# Swaps in a minibinder modelled against the repressor YtrA

## The target and its site

YtrA is a helix-turn-helix transcriptional repressor from Actinomycetes, and the sequence used here may represent one domain of it. The site is largely helical: a stretch of leucine, valine, alanine and tyrosine side chains, bordered by arginines and acidic residues.

Target sequence: MDPEPGYRIDPGSATPPYEQLRAEIVRRAVDGELSVGARLPTVRALAEQAGVAVNTVARAYRELEGDGVIETRGRAGSFVAAQDDVPASLRAAAVAYAGLAGRLGVPAAEARRVVDEALAAGQPTGRPSGRPTGRPTGRPTG

Starting minibinder, 65 residues: SPEDRRRIRRLQRVLAEIERHIERLERRIESGEYTPGQAVLAALLKRLRPVGSRRLARAEREARQ

Co-folded model of the target and the binder:
Amino acid sequence: MDPEPGYRIDPGSATPPYEQLRAEIVRRAVDGELSVGARLPTVRALAEQAGVAVNTVARAYRELEGDGVIETRGRAGSFVAAQDDVPASLRAAAVAYAGLAGRLGVPAAEARRVVDEALAAGQPTGRPSGRPTGRPTGRPTG
Amino acid sequence: SPEDRRRIRRLQRVLAEIERHIERLERRIESGEYTPGQAVLAALLKRLRPVGSRRLARAEREARQ
């Protein structure tokens, strides 16, 4: 058993609890707080810890798996997946960003404008614009 | 008001979290081992930060009445 620090639900947030859990797990996976291969709590354990319904956590886990953020290995449990697939990596970043923007109460139109500005300025760390291959993950593909 | 204070504290907390995320992401980028999503998220959060700061400043001004 190797739980991360507890998951907190902010009842004052405009973001529903299900989305808060999903975005937080994605955020931890993206920024490396949860390492690739780290085991997530069981659905029941997380539900108990966070004070939410089991179905809320189960849905969050199903969507995380559908997005490639975690993978389920039968009775062994659910684990943080490698995000070396570029589309999955970008989707996870978008979820984490939207979650934080929502917690700040930033309207969707303004959140989208932030994305537009970032794209216009280019990536600060050398990500090639408009090319799907050869992307650095700190190493060349292929 | 108490509602204003709660909103201000919430915004402060989220902004502090954003600062920590940026720091963690920048360390990974500087190490040279990062995903495209990590680079994108760092760029987005750096731009979101001033938007959040303006929202906090507005909330603080309104609470000073």

Two binder helices meet the site. Helix 1 runs from target R103 and L104, past target L100, to target R27 and D31. Helix 2 begins beside target V86 and S89, lays a row of leucines around target Y97, and reaches the target loop that holds G105 and V106.

Every structure and binding effect described here is a prediction, and none of the binders has been made or assayed. Each round applies its swaps to the parent, meaning the best design so far, and is judged against it.

## The two helices and their footprint

Round 1 tests H21Q/Q38M. Binder H21, in helix 1, hydrogen-bonds to target R27 and lies against target L100, while binder Q38, in helix 2, bonds to the backbone of target V30. Predicted binding is essentially unchanged, and the starting design remains the parent. Q21 stays beside target R27 but bonds to target D31, and M38 only grazes target V30. The pose shifts, and binder T35 loses its bond to target S89. The new bond may offset some of these losses.

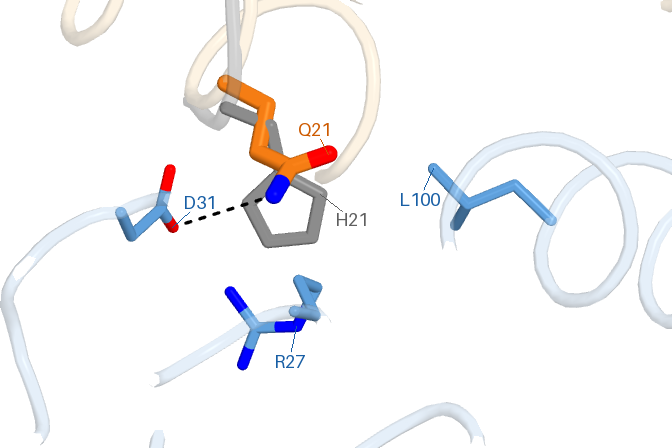
H21Q is shown with target R27, D31 and L100, with the old side chain in gray, the new one in orange and target residues in blue. Each close-up shows one of several predicted models, with close polar atoms joined by dashes; a bond that most other predictions lack is treated as absent in the text.

Round 2 makes the charge reversal R58E at a helix 2 position that has no lasting contact with the target. The modelled interface holds level, and the swap is not kept. E58 is just as detached, which probably explains the indifference, although binder R24, L25 and V51 each give up a peripheral contact.

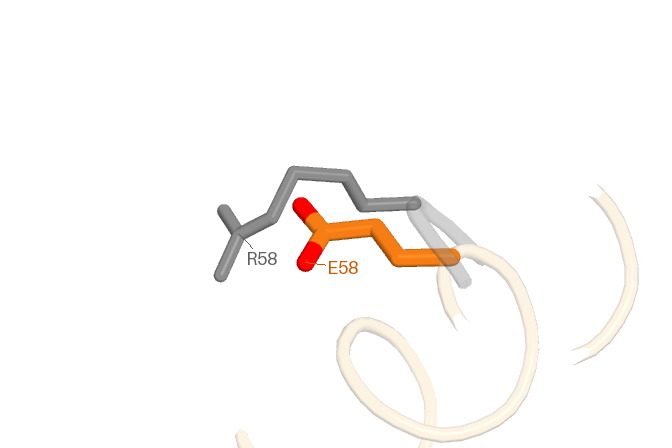
R58E is shown with no target residue near enough to draw.

Round 3 combines V14E/L41A. Binder V14, in helix 1, rests on target R103 and L104, and binder L41, in helix 2, sits among target V30, A96 and Y97. The result is a predicted gain, and this variant becomes the parent. E14 keeps both neighbours and adds a salt bridge to target R103. The smaller A41 touches target A93 instead, and binder T35 loses its bond to target S89. The charge pair is a plausible source of the gain, but this round cannot separate the swaps.

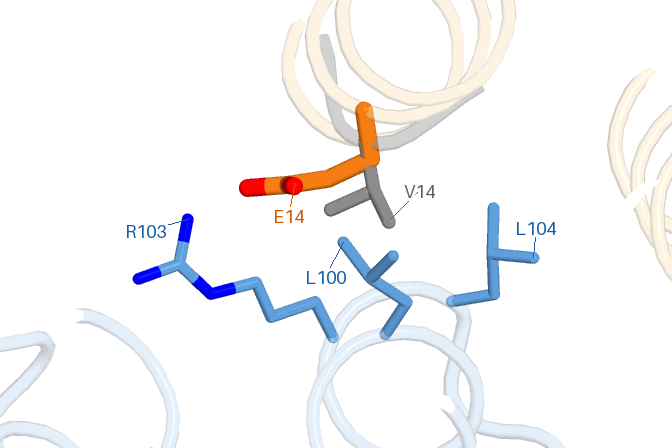
V14E is shown beside target L100, R103 and L104.

## The patch around target L104 and the polar flanks

Round 4 introduces L11I/L15N, changing two helix 1 leucines that both lean on target L104. A large predicted loss follows. The variant cannot be placed reliably on the target, so its contacts are unknown. Polar asparagine is probably a poor cover for an exposed leucine, and the branching of isoleucine may also alter the fit.

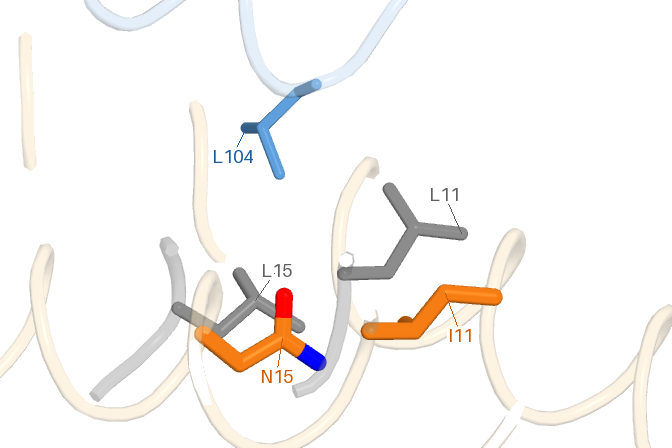
L11I and L15N are shown with target L104.

In round 5, R47K replaces a helix 2 arginine that lies against target A118. The swap is predicted to diminish binding sharply. K47 keeps the positive charge, still touches target A118 and also reaches target V114, so the contacts do not explain the loss.

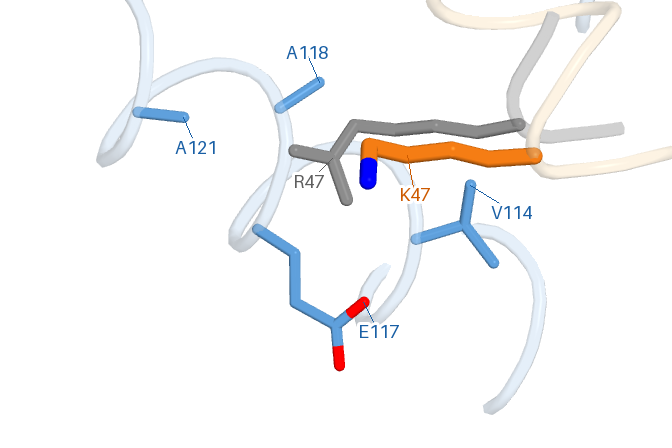
R47K is shown among target V114, E117, A118 and A121.

Round 6 tries E14D, shortening the binder glutamate that pairs with target R103 and touches target L104. The modelled interface deteriorates. D14 retains the salt bridge but no longer reaches the leucine. This suggests that glutamate does two jobs, with its carboxylate meeting the arginine and its extra methylene providing nonpolar contact.

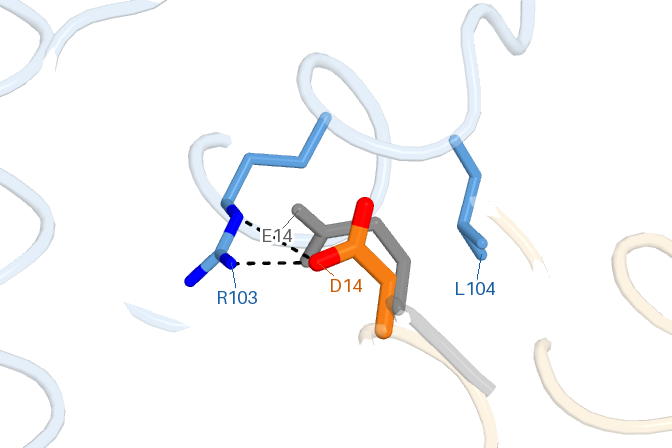
E14D is shown next to target R103 and L104.

Round 7 places Q12R on helix 1, where the glutamine has no regular partner on the target. Predicted binding stays about where it was, and the parent stands. R12 finds no partner either, so its added charge probably lies too far from the site to matter.

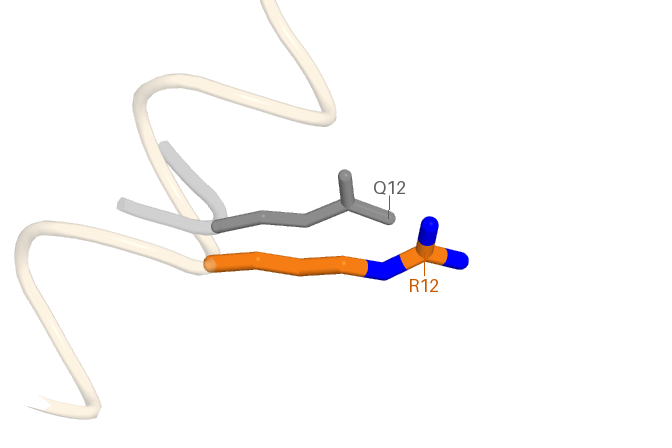
Q12R is shown without any target residue in drawing range.

Round 8 applies R28E to a helix 1 arginine that only brushes target D31 and G32. This is expected to hurt badly. E28 makes the same glancing contacts, so packing offers no explanation. Charge may offer one: the swap puts an acid near target D31 and E33, and repulsion can act without close contact.

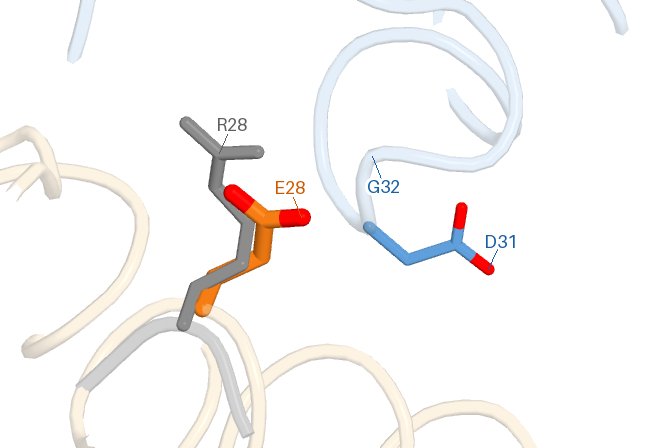
R28E is shown near target D31 and G32.

## The edges of the site

Round 9 pairs R55H/R58E on helix 2. Binder R55 hydrogen-bonds to the backbone of target L104 and G105 and lies along target G105 and V106, whereas binder R58 has no stable contact. The pair brings a predicted loss. H55 keeps target V106 and trades the backbone bonds for one to target E110. Elsewhere, binder R54 pairs with target E110, and binder R28 and Q38 bond to the backbone of target D31, while binder H21 leaves target L100 and binder R24 stops resting on target E33. These mixed changes do not identify a cause, and the neutrality of R58E in an earlier parent need not carry over to this combination.

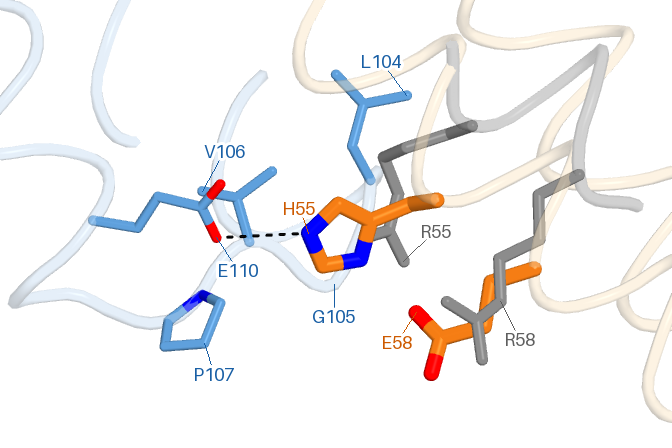
R55H and R58E are shown with target L104, G105, V106, P107 and E110.

Round 10 examines R10E/H21Y on helix 1. In the current parent, R10 bonds to the backbone of target R103, and H21 touches target R27 and L100 while bonding to target D31. Together the swaps are predicted to diminish binding. E10 has no sustained contact, and Y21 spreads over target R27, V30, D31, A96 and L100 without the hydrogen bond. The wider packing may fail to repay the lost polar contacts, though either swap could be responsible.

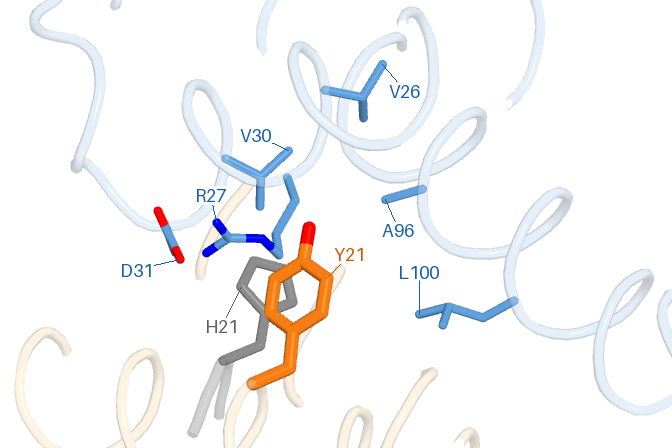
H21Y is shown amid target V26, R27, V30, D31, A96 and L100.

## The hydrophobic centre and its neighbours

Round 11 introduces two aromatic rings with E14F/L25F. Binder E14 holds the salt bridge to target R103 and touches target L104, and binder L25 rests on target V30 and D31. The modelled interface deteriorates severely, and no dependable pose emerges. Phenylalanine cannot form the salt bridge, and either ring may be too bulky for its place on helix 1.

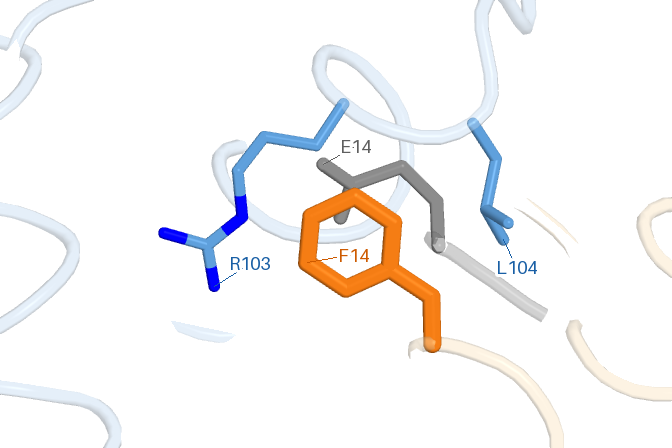
E14F is shown against target R103 and L104.

Round 12 tests E14K/L45R, altering the same partner of target R103 together with a helix 2 leucine that contacts target Y97 and L100. The predicted loss is large, and the binder's position becomes uncertain. Lysine would face a like charge at target R103, while arginine would carry a charge into a nonpolar patch. Either could disrupt the complex.

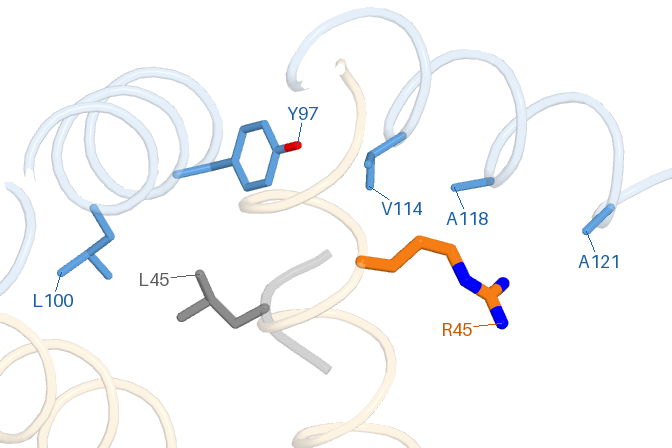
L45R is shown with the variant laid onto the earlier design's pose, near target Y97, L100, V114, A118 and A121.

In round 13 the swaps are I18Y/Q38E. Binder I18, in helix 1, sits against target L100 and L104, and binder Q38 bonds to the backbone of target V30. The combination is expected to hurt greatly, and it yields no trustworthy arrangement of the two proteins. Tyrosine may crowd the target leucines, and a charged glutamate cannot donate a hydrogen bond to a backbone carbonyl as glutamine can.

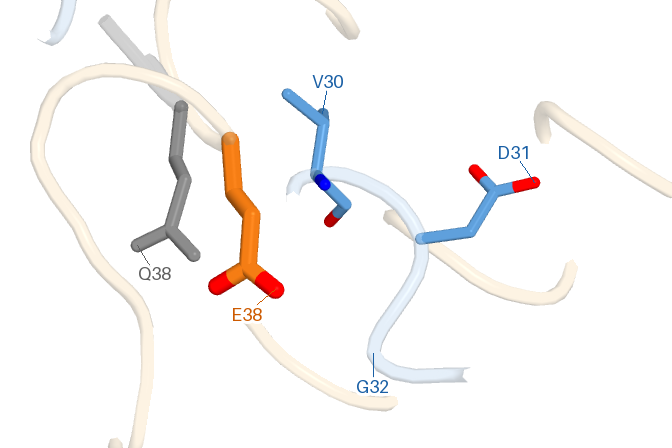
Q38E is shown beside target V30, D31 and G32.

Round 14 keeps to nonpolar side chains with I18V/L44F. Binder I18 spans target L100 and L104, and binder L44, in helix 2, meets target Y97 and V115. The outcome is a predicted loss. V18 reaches only target L100. F44 keeps its neighbours and adds target A118 and L119, while binder L48 loses target L100 and gains target V106. Thinner coverage of the central leucines may outweigh the ring's extra reach, but neither swap is tested alone.

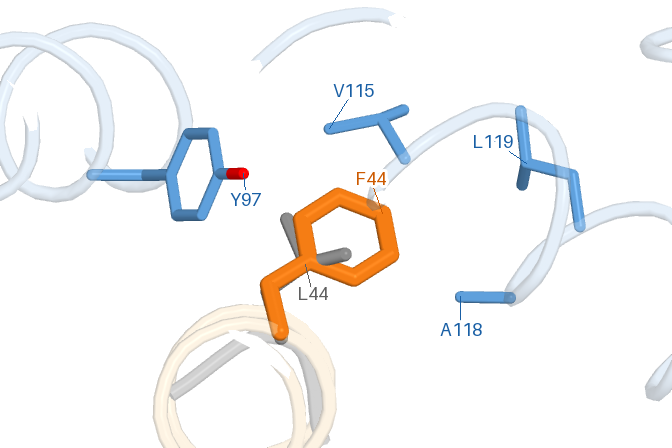
L44F is shown with target Y97, V115, A118 and L119.

Round 15 tries I18Y/G37V. Besides the isoleucine on target L100 and L104, it changes a glycine near the start of helix 2 whose backbone bonds to target S89. Predicted binding diminishes steeply, with no reliable pose to inspect. A valine side chain could obstruct the close backbone approach. Both variants carrying Y18 fare very poorly, which casts suspicion on the tyrosine without isolating it.

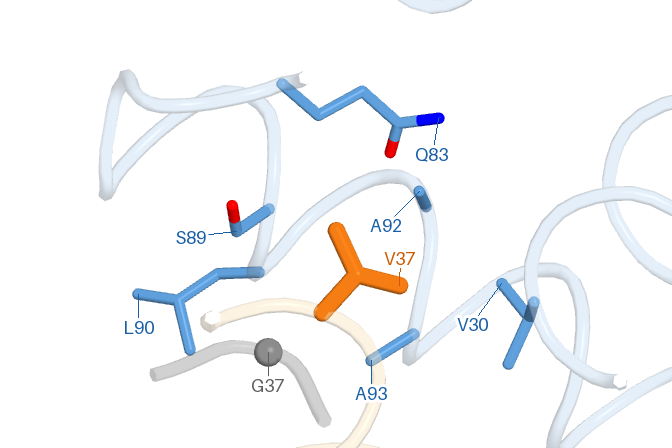
G37V is shown among target V30, Q83, S89, L90, A92 and A93.

Round 16 makes the single swap R10K, where the binder arginine bonds to the backbone of target R103. The modelled interface deteriorates. K10 preserves that bond and picks up target A14, while binder R24 loses its packing with target E33 and binder R13 moves away from the like charge of target R8. These changes give no clear reason for the loss.

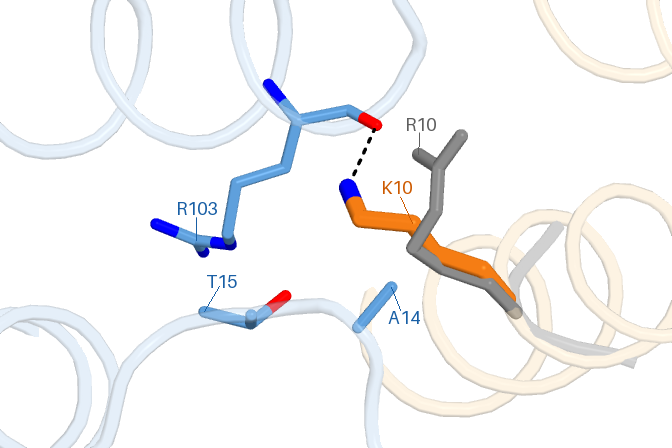
R10K is shown with the old binder laid onto the new pose, beside target A14, T15 and R103.

Round 17 combines H21D/L48Y. Binder H21 touches target R27 and L100 and bonds to target D31, while binder L48, in helix 2, nestles among target Y97, L100, A101 and L104. A large predicted loss results, and the binding geometry is unresolved. Tyrosine may be too large and polar for the leucine's niche, and aspartate may be repelled by target D31.

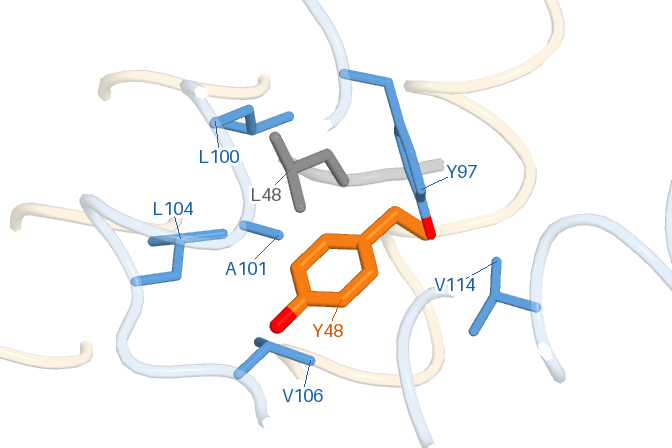
L48Y is shown surrounded by target Y97, L100, A101, L104, V106 and V114.

## The surfaces around target V30 and V106

Round 18 tests H21P/R55H. Binder H21 again starts in contact with target R27, D31 and L100, and binder R55 with its bonds to the backbone of target L104 and G105. The modelled interface improves, and both swaps pass into the new parent. P21 rests on target R27 and D31. H55 lies against target V106 and P107 and bonds to target E110, and binder E17 gains a salt bridge to target R8.

Proline usually destabilizes a helix, but here it might adjust helix 1 in a way that favors the new charge pair. Because R55H also appears in the predicted loss of round 9, its effect may depend on the accompanying swap, and the gain can be assigned only to the pair.

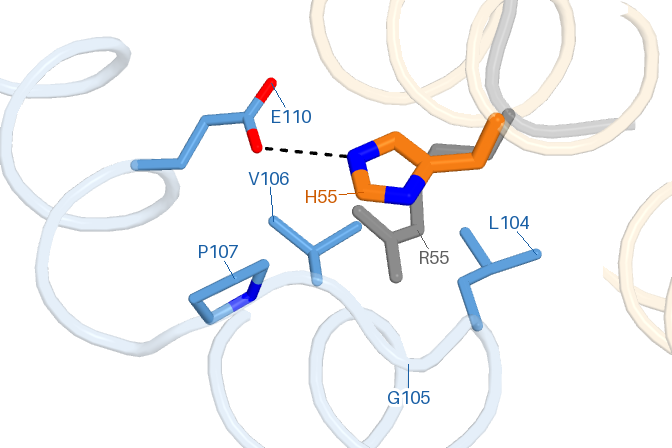
R55H is shown alongside target L104, G105, V106, P107 and E110.

Round 19 applies A41L, restoring the starting leucine where the binder alanine touches only target A93. The swap is predicted to boost binding and is carried forward. L41 again reaches target V30, A96 and Y97, and binder L48 adds target V106, although binder I18, V40 and L45 lose contact with target L100, A93 and Y97, respectively. Leucine probably fills a space that alanine leaves open. This also suggests that V14E drives the gain in round 3, though the backgrounds differ.

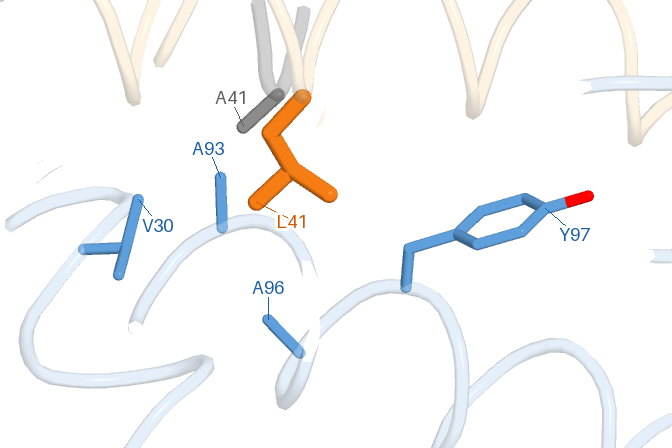
A41L is shown with target V30, A93, A96 and Y97.

## The interface as a whole

The design from round 19 is the best overall. It differs from the start by V14E/H21P/R55H, shows a large predicted gain over it, and has a confidently modelled interface.

Final sequence: SPEDRRRIRRLQRELAEIERPIERLERRIESGEYTPGQAVLAALLKRLRPVGSRHLARAEREARQ

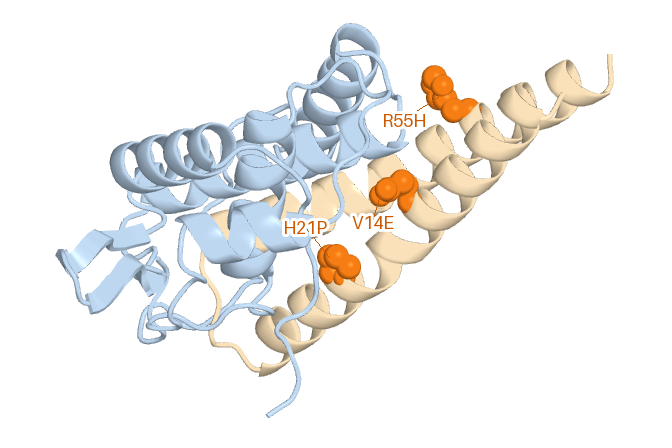
The whole final complex is shown with the target in pale blue, the binder in pale orange and the side chains that differ from the start as orange spheres.

The predictions favor a binder that covers the nonpolar centre of this site with aliphatic side chains. Binder L11 and L15 cover target L104, binder L41 joins target V30 to target A96 and Y97, and binder L44, L45 and L48 line the surface around target Y97 and L100. The preference for leucine over alanine at binder position 41 is tested directly. Support for keeping binder I18, the small G37 and the hydrogen-bonding Q38 comes only from paired swaps, and methionine at position 38 is tolerated in one such pair.

Around that centre, the predictions favor glutamate at binder position 14, long enough to lie along the target and pair with its R103. They prefer arginine to lysine at binder positions 10 and 47, and arginine to glutamate at position 28. Binder P21 and H55 are favored as a pair, facing target R27 and D31 on one side and target V106, P107 and E110 on the other. Binder positions 12 and 58 are indifferent to the single swaps tried.

The modelled results argue against an added acid near target D31 and, less directly, against a base at binder position 14 or polar, charged or bulky aromatic side chains at the central aliphatic positions. They also give no reason to assume that a swap is safe because it conserves charge or touches more of the target.